The target is copper resistance protein C from Kushneria, possibly a single domain of it. It belongs to a family of bacterial copper-binding proteins.

Target sequence: MNALKRWMAPLFLIALSVSTQALAHAHLKEATPGEKASVSAPHEISLTFSEGLELPFSGVDVVGTDGNAVTLDEARLQDGGKTLVTPINESLESGSYDVRWHVLSVDGHKTQGQYRFDVTP

Starting binder, an 88-residue helical miniprotein: MSKEERLRRIFERIFERYGIENERQKEAFLRRQWARVRRRLTEGEIEELLEEMEELVELDEEHGIFPDAADFVERYVAVIRRLEAERQ

Computed backbone of the complex, before any changes:
Amino acid sequence: MNALKRWMAPLFLIALSVSTQALAHAHLKEATPGEKASVSAPHEISLTFSEGLELPFSGVDVVGTDGNAVTLDEARLQDGGKTLVTPINESLESGSYDVRWHVLSVDGHKTQGQYRFDVTP
Amino acid sequence: MSKEERLRRIFERIFERYGIENERQKEAFLRRQWARVRRRLTEGEIEELLEEMEELVELDEEHGIFPDAADFVERYVAVIRRLEAERQ
Repeated sequence: MNALKRWMAPLFLIALSVSTQALAHAHLKEATPGEKASVSAPHEISLTFSEGLELPFSGVDVVGTDGNAVTLDEARLQDGGKTLVTPINESLESGSYDVRWHVLSVDGHKTQGQYRFDVTP
Repeated sequence: MSKEERLRRIFERIFERYGIENERQKEAFLRRQWARVRRRLTEGEIEELLEEMEELVELDEEHGIFPDAADFVERYVAVIRRLEAERQ
């Protein structure tokens, strides 16, 4: 009884690991500043994904609630190509900012999203 | 043109069409794509890939069939996977 149950549990874990269809797309795992964060003026947007990215087809836009685009510098990859870092080329005033991102994974899948963070007075 | 040069030309047309200008990023991408194609596909499969992608670039230039460059690359990867699956 117990031996059969124990054997099936490892099989399920192996099957889940092999069946990575839910992880085929680059999913946003971590953002700095994060969604709904209230932070001091950041110097960069850092987005970490579940998959490596194709840099030429990946990017970030940041817009203040006044509708003005934030000036950004050239993006780069870190963490084996999974982290997209985009420097901010201006001092952000206090207020709310929309981050819009789009990425192409090395597996050839597009993913996009958006979130908002706040800069404290 | 060699098969490698044809693959590079396909993506260079896409880079130009969609305004992708960073030379360092383009070169790194191109080297990675040739390495991928050569490792995963046979010579005959590479020819089929190139013919299909060359036709798609021409259609995109004439009719705008892709929303953006990333959709073209998605199609390219999908064609590679289809060719591999046809071996089964």

The site combines target loop residues Glu54, Leu55, Pro56, Phe57, Glu74, Ala75, Val106 and Asp107 with strand residues Leu104, Gly108 and Lys110. The binder meets it with helices 1, 2 and 4 and their connecting loops. Both chains start with a Glu74, so the two need keeping apart. All structures and binding changes here are computational predictions, not measurements. Each candidate modifies the current lead, initially the starting binder, and every replacement is in the binder.

## Candidate 1: positions 71, 73 and 74

With Asp71Glu, Val73Thr and Glu74Lys in helix 4, predicted affinity falls. Glu71 keeps the salt bridge to target Lys110, and Thr73 still meets target Phe57 and Leu104. Lys74 retains target Gly108 but loses His109 and Lys110, including a hydrogen bond to the latter's backbone. Repulsion between the lysines or a polar threonine in a hydrophobic spot could be responsible. The starting binder stays.

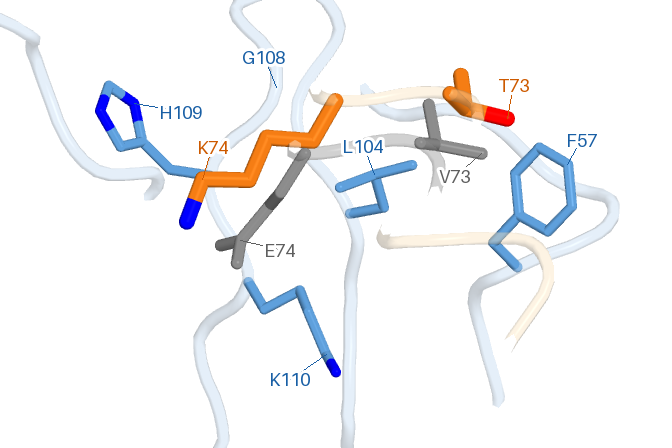
Glu74Lys and Val73Thr near target Phe57, Leu104 and Lys110, with old side chains gray, new ones orange and target residues blue. Here and below, any dashes link polar atoms that lie close in one sampled model; the description keeps to bonds found in a majority of the models.

## Candidate 2: positions 37, 76 and 81

Val37Leu in helix 2, with Tyr76Phe and Arg81His in helix 4, makes the modelled interaction stronger. Positions 37 and 76 have no lasting target contact before or after, and His81 gives up the arginine's hydrogen bonds to target His109 and the Asp107 backbone. The contacts do not explain the gain, but those bonds appear dispensable. All three replacements enter the current lead.

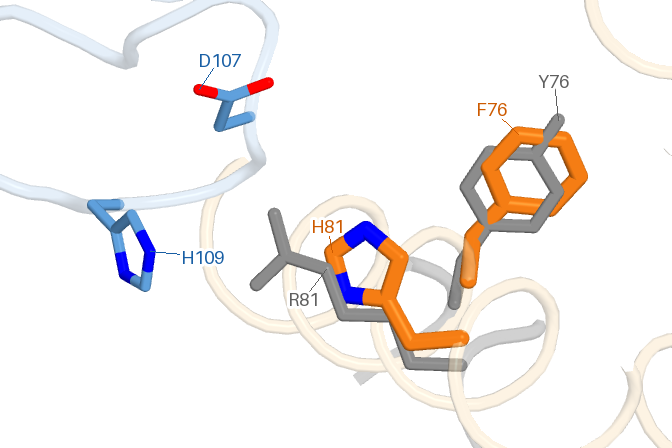
Arg81His and Tyr76Phe, shown with target Asp107 and His109.

## Candidate 3: position 24

Arg24Tyr in helix 2 is predicted to bind worse. The arginine forms a salt bridge with target Glu74, whereas the neutral tyrosine finds no stable partner. New contacts from binder Ile20 to target Pro56 and binder Glu74 to target His109 apparently cannot make up for the lost charge pair. The arginine stays.

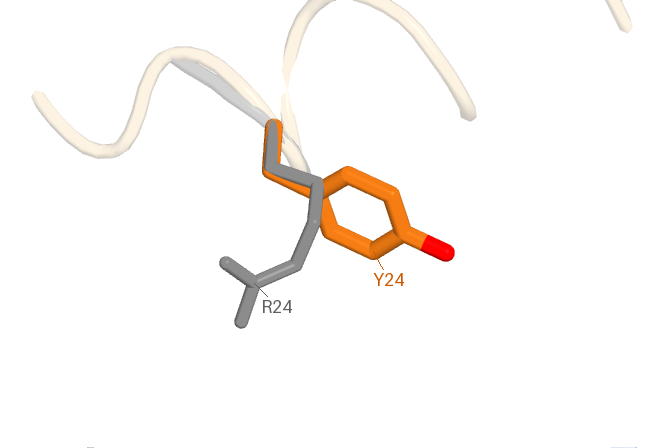
Arg24Tyr, with the old binder laid onto the new pose and no target residue near enough to draw.

## Candidate 4: position 74

Predicted affinity rises with Glu74Val in helix 4. The glutamate touches target Gly108 and Lys110 and hydrogen-bonds to the Lys110 backbone. Valine only rests against Lys110, and binder Ala70 loses target Leu104. These losses do not account for a gain, though a compact nonpolar side chain may cost less to shield from water than a carboxylate. Val74 joins the current lead.

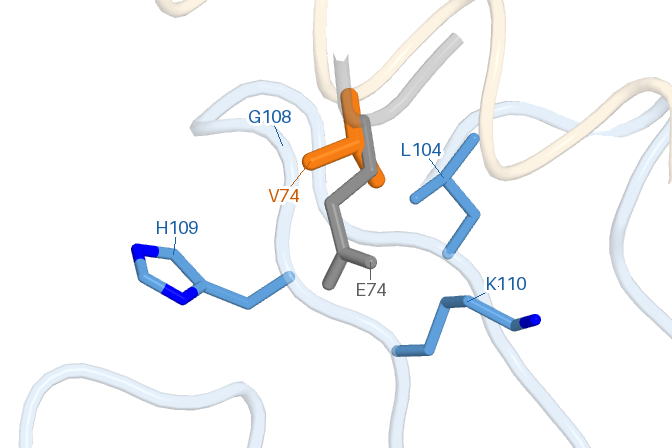
Glu74Val beside target Gly108, His109 and Lys110.

## Candidate 5: positions 22 and 73

Pairing Asn22Glu, in the loop after helix 1, with Val73Leu in helix 4 makes the modelled interaction much weaker. Position 22 loses its hydrogen bond to target Glu74 and now sets one acid against another. Leu73 keeps target Phe57 and Leu104 while extending to Glu54. Charge repulsion and crowding are both plausible, and neither replacement is kept.

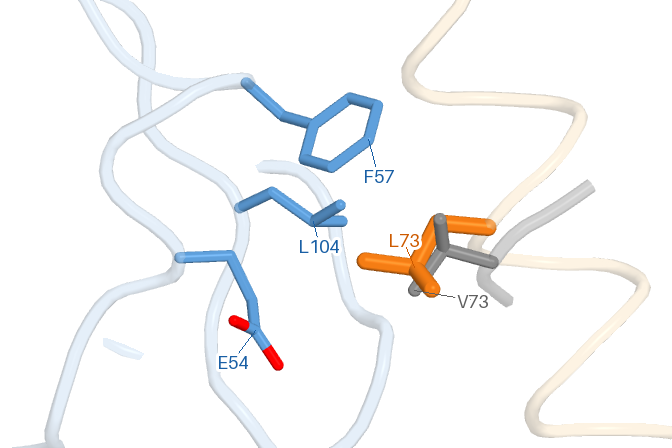
Val73Leu among target Glu54, Phe57 and Leu104.

## Candidate 6: positions 32 and 33

Predicted affinity is lower with Arg32His and Gln33Asn in helix 2. Asn33 preserves the hydrogen bond to target Glu54, but His32 merely grazes Glu54 and Val106 where arginine made a salt bridge to Glu54. Histidine is shorter and mostly neutral, so the missing bridge is the likelier cause. The current lead stands.

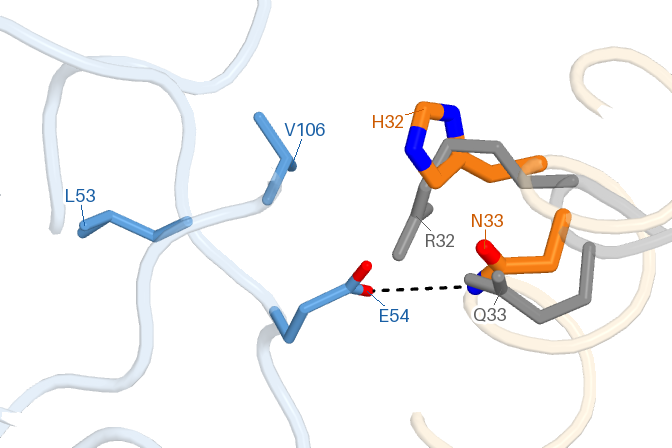
Arg32His and Gln33Asn near target Glu54 and Val106.

## Candidate 7: positions 69, 74 and 77

The helix 4 combination of Ala69Met, Val74Glu and Val77Phe is predicted to bind far worse. In the current lead, these positions lie against target Phe57, Lys110 and the Asp107–Gly108 pair, respectively. The variant cannot be placed reliably on the target, so its contacts are unknown. Added bulk on a close-fitting face may be the trouble, and the set is dropped.

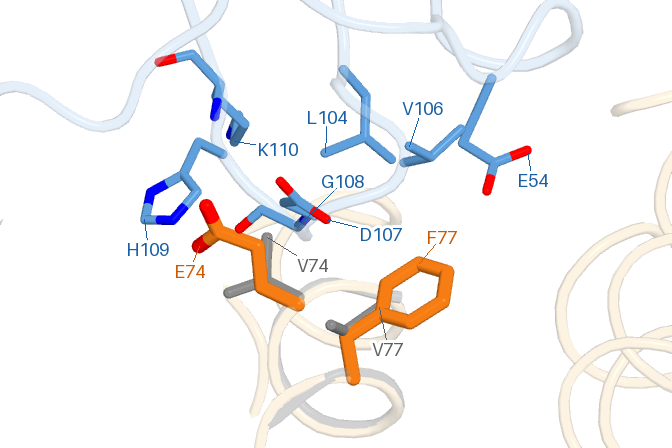
Val74Glu and Val77Phe, laid onto the earlier design's pose, near target Asp107, Gly108 and Lys110.

## Candidate 8: position 77

With Val77Pro in helix 4, predicted affinity falls sharply. Valine covers target Asp107 and Gly108, while proline reaches only Asp107. Proline also lacks the backbone hydrogen needed in the middle of a helix, so it may distort this binding surface. Val77 remains.

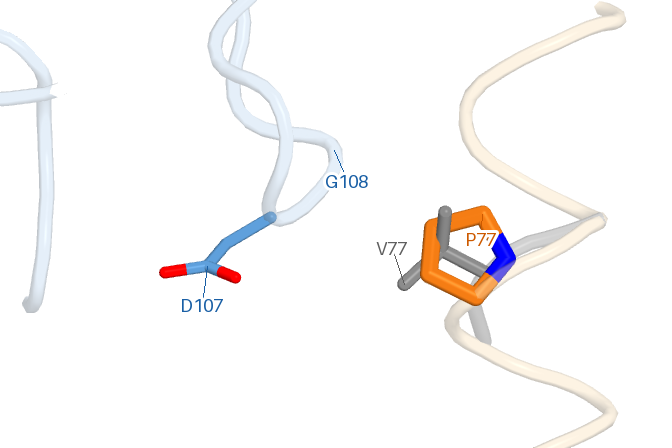
Val77Pro next to target Asp107 and Gly108.

## Candidate 9: positions 24, 29 and 33

Arg24Glu, Phe29Met and Gln33Leu, all in helix 2, leave the modelled interaction far weaker. Glu24 loses the salt bridge to target Glu74, and Leu33 cannot hydrogen-bond to target Glu54. Binder Arg36 switches its salt bridge from Glu54 to target Asp107. Met29 retains the ring's target neighbours, Glu54, Pro56 and Phe57. Leaving the target's acids with fewer partners probably matters, although no replacement is isolated. None is adopted.

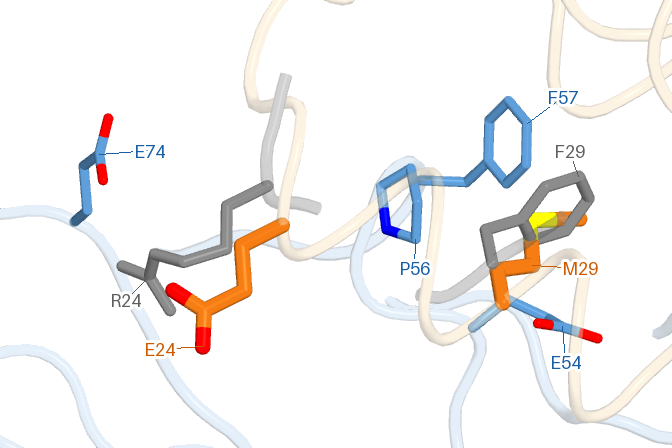
Phe29Met and Arg24Glu with target Glu54, Pro56, Phe57 and Glu74.

## Candidate 10: positions 67 and 73

The candidate carrying Pro67His, in the loop before helix 4, and Val73Pro, within that helix, is predicted to bind better. Neither residue at 67 holds a target contact, and Pro73 sits against target Phe57 and Leu104 as valine does. The contacts therefore offer no explanation. Proline may be easier to accommodate this near the start of the helix, or the loop may settle differently. Both replacements pass into the current lead.

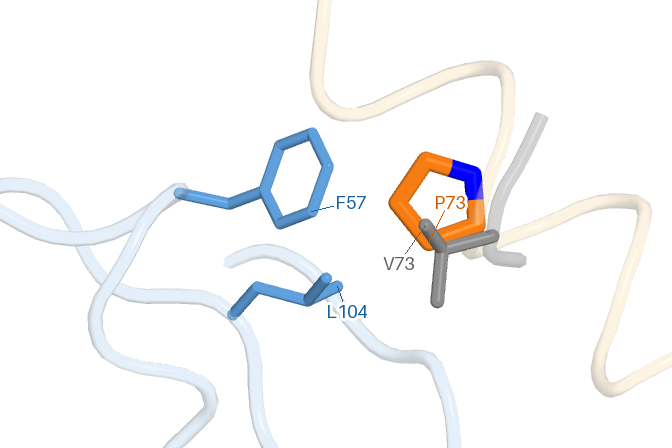
Val73Pro against target Phe57 and Leu104.

## Candidate 11: positions 29, 63 and 69

Predicted affinity drops steeply with Phe29Val in helix 2, His63Asn in helix 3 and Ala69Met in helix 4. Phe29 spans target Glu54, Pro56 and Phe57, but valine reaches only Pro56. Position 63 stays clear of the target, and Met69 still meets Phe57. Binder Ile20 loses Phe57 and binder Arg36 its bridge to Glu54, while binder Gln25 gains a hydrogen bond to target Glu74. Thinner cover around Phe57 is a reasonable suspect. The current lead is unchanged.

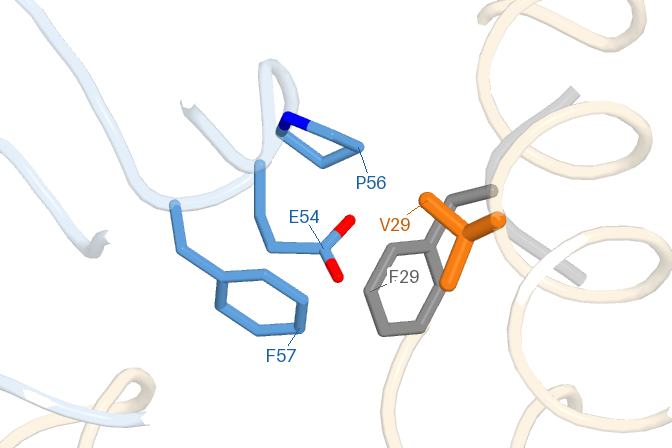
Phe29Val facing target Glu54, Pro56 and Phe57.

## Candidate 12: position 14

Ile14Tyr in helix 1 weakens the modelled interaction. Both side chains only brush target Phe57, and binder Ala70 loses its contact with that ring. The larger tyrosine seems to disturb nearby packing without adding any of its own, so isoleucine stays.

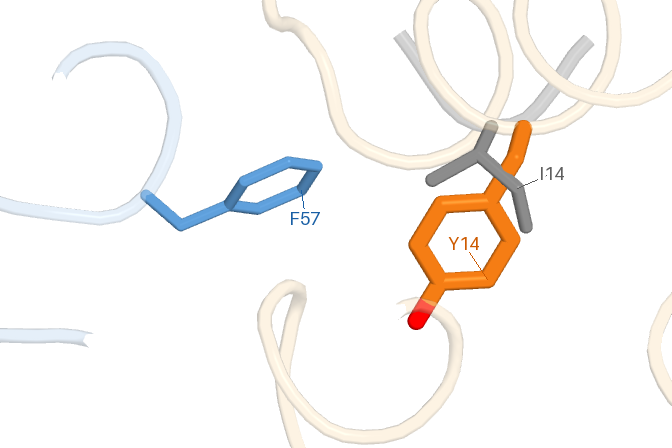
Ile14Tyr near target Phe57.

## Candidate 13: position 15

Phe15Leu in helix 1 leaves predicted affinity about the same. Leucine lies against target Phe57 just as phenylalanine does, suggesting that hydrophobic contact is enough here without a second aromatic ring. The current lead keeps Phe15.

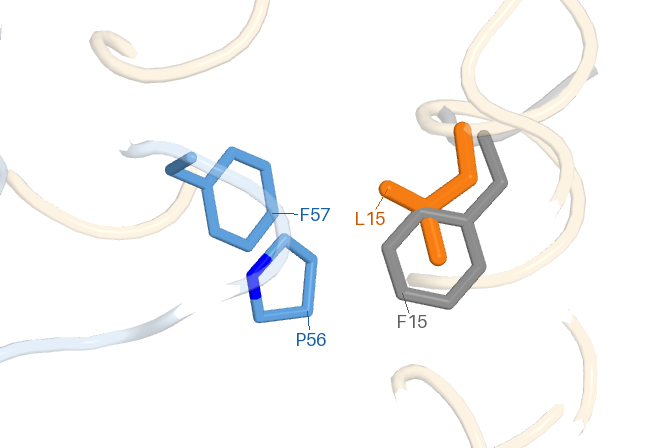
Phe15Leu beside target Pro56 and Phe57.

## Candidate 14: positions 11 and 20

With Phe11Thr in helix 1 and Ile20Ala in the following loop, predicted affinity is much lower. Phe11 touches target Phe57, and Ile20 touches both Pro56 and Phe57, but neither smaller residue holds on. The binder shifts: its Phe15 gains target Pro56, its Gln25 loses a hydrogen bond to the target Ala75 backbone, and its Ala70 leaves target Lys110. The two large side chains together probably help seat the binder, and both are retained.

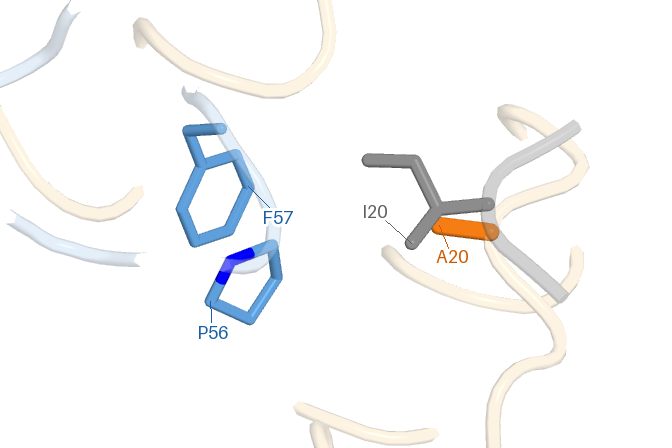
Ile20Ala near target Pro56 and Phe57.

## Candidate 15: positions 22 and 69

The modelled interaction gets weaker with the loop replacement Asn22Tyr and the helix 4 replacement Ala69Leu. Tyr22 leans on target Glu74 without the asparagine's hydrogen bond. Leu69 keeps target Phe57, which gains binder Ile14 as a neighbour but loses binder Ala70. The missing bond or the extra bulk could explain the result, and the pair is set aside.

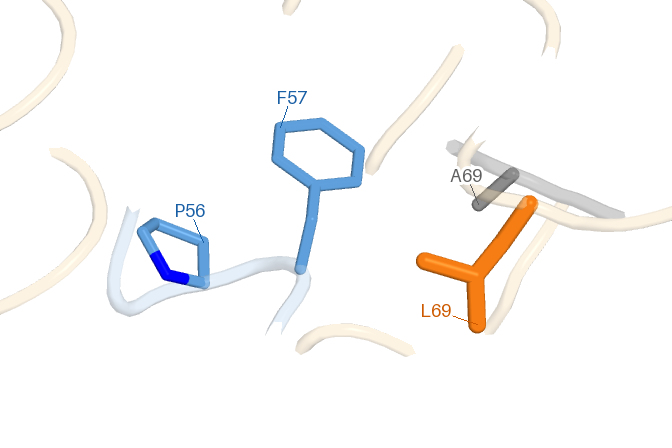
Ala69Leu next to target Pro56 and Phe57.

## Candidate 16: position 29

Predicted affinity holds roughly level with Phe29Tyr in helix 2. Tyrosine spans the same target residues, Glu54, Pro56 and Phe57. The ring appears to do the work, with the hydroxyl tolerated but making no new bond. Phe29 stays.

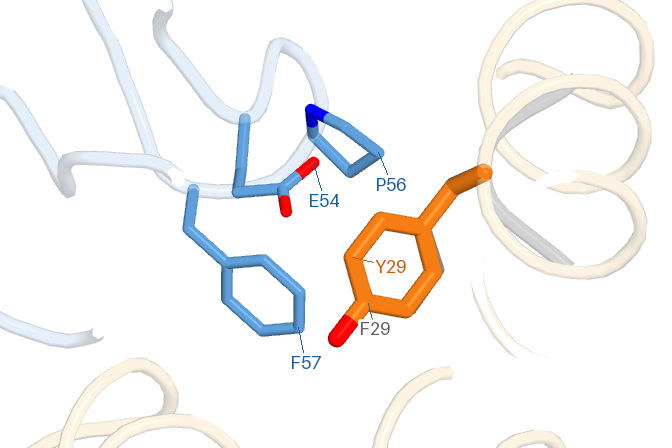
Phe29Tyr against target Glu54, Pro56 and Phe57.

## Candidate 17: positions 71 and 77

Asp71Asn with Val77Phe, both in helix 4, is predicted to bind worse. The salt bridge from position 71 to target Lys110 becomes a neutral hydrogen bond. Phe77 keeps target Gly108 but trades Asp107 for Glu54. Lost charge attraction, an oversized ring or both may contribute, and neither replacement goes forward.

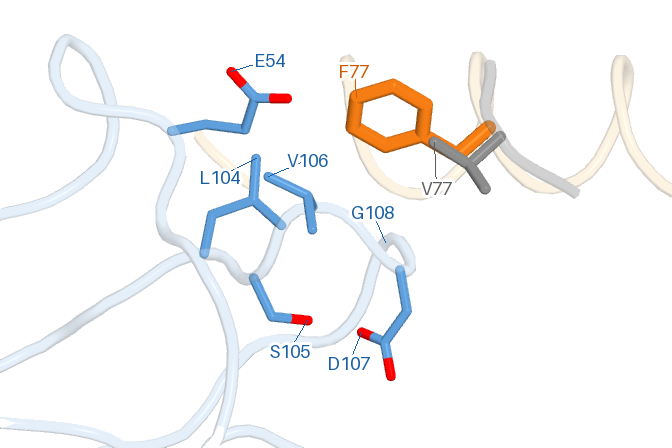
Val77Phe near target Glu54, Asp107 and Gly108.

## Candidate 18: position 74

With Val74Trp in helix 4, predicted affinity falls a long way. Tryptophan gives up valine's contact with target Lys110 and lies on Gly108 instead. Hydrophobicity alone is evidently insufficient, and the large ring probably fits poorly against this strand. Valine is kept.

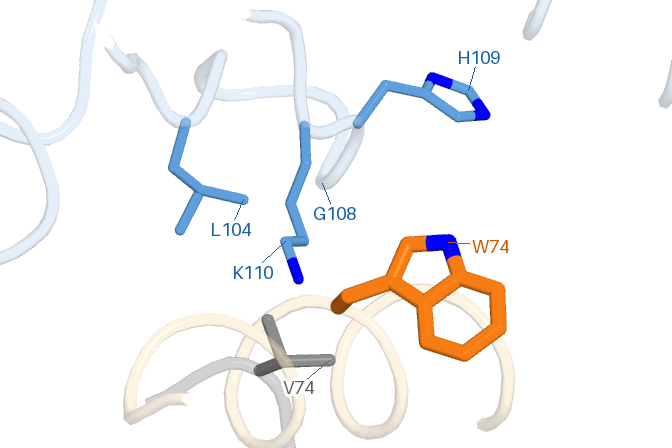
Val74Trp beside target Gly108, His109 and Lys110.

## What the target wants

The best design is candidate 10, carrying Val37Leu, Pro67His, Val73Pro, Glu74Val, Tyr76Phe and Arg81His. Its predicted affinity is far higher than the starting binder's, and its interface is modelled with confidence.

Final sequence: MSKEERLRRIFERIFERYGIENERQKEAFLRRQWARLRRRLTEGEIEELLEEMEELVELDEEHGIFHDAADFPVRFVAVIHRLEAERQ

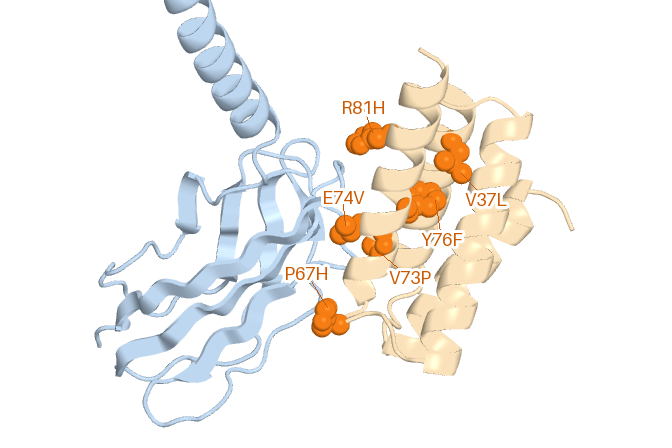
The whole final complex, with the target pale blue, the binder pale orange and side chains that differ from the start as orange spheres.

The predictions favor a hydrophobic cradle around target Pro56 and Phe57, built from binder Phe11, Phe15, Ile20 and Phe29. Leucine serves at 15 and tyrosine at 29, but candidates with small residues at 29, or at 11 and 20 together, fare much worse.

They also favor complementary partners for the target's charges. Binder Arg32, Gln33 and Arg36 engage target Glu54, while binder Asp68 and Asp71 pair with target Lys110. Binder Asn22 hydrogen-bonds to target Glu74. Arg24 is also worth keeping, although its bridge to that acid is not a steady feature of the final model.

Along helix 4, the predictions favor compact side chains: alanine at 69 and 70, proline at 73 (tested only with His67), and valine at 74 and 77. Of the retained replacements, only Glu74Val is supported on its own. They argue against tyrosine at 14, tryptophan at 74 and proline at 77. Evidence from combined replacements also discourages bulk at 69, 73 and 77, and acids at 22 or 24, near target Glu74.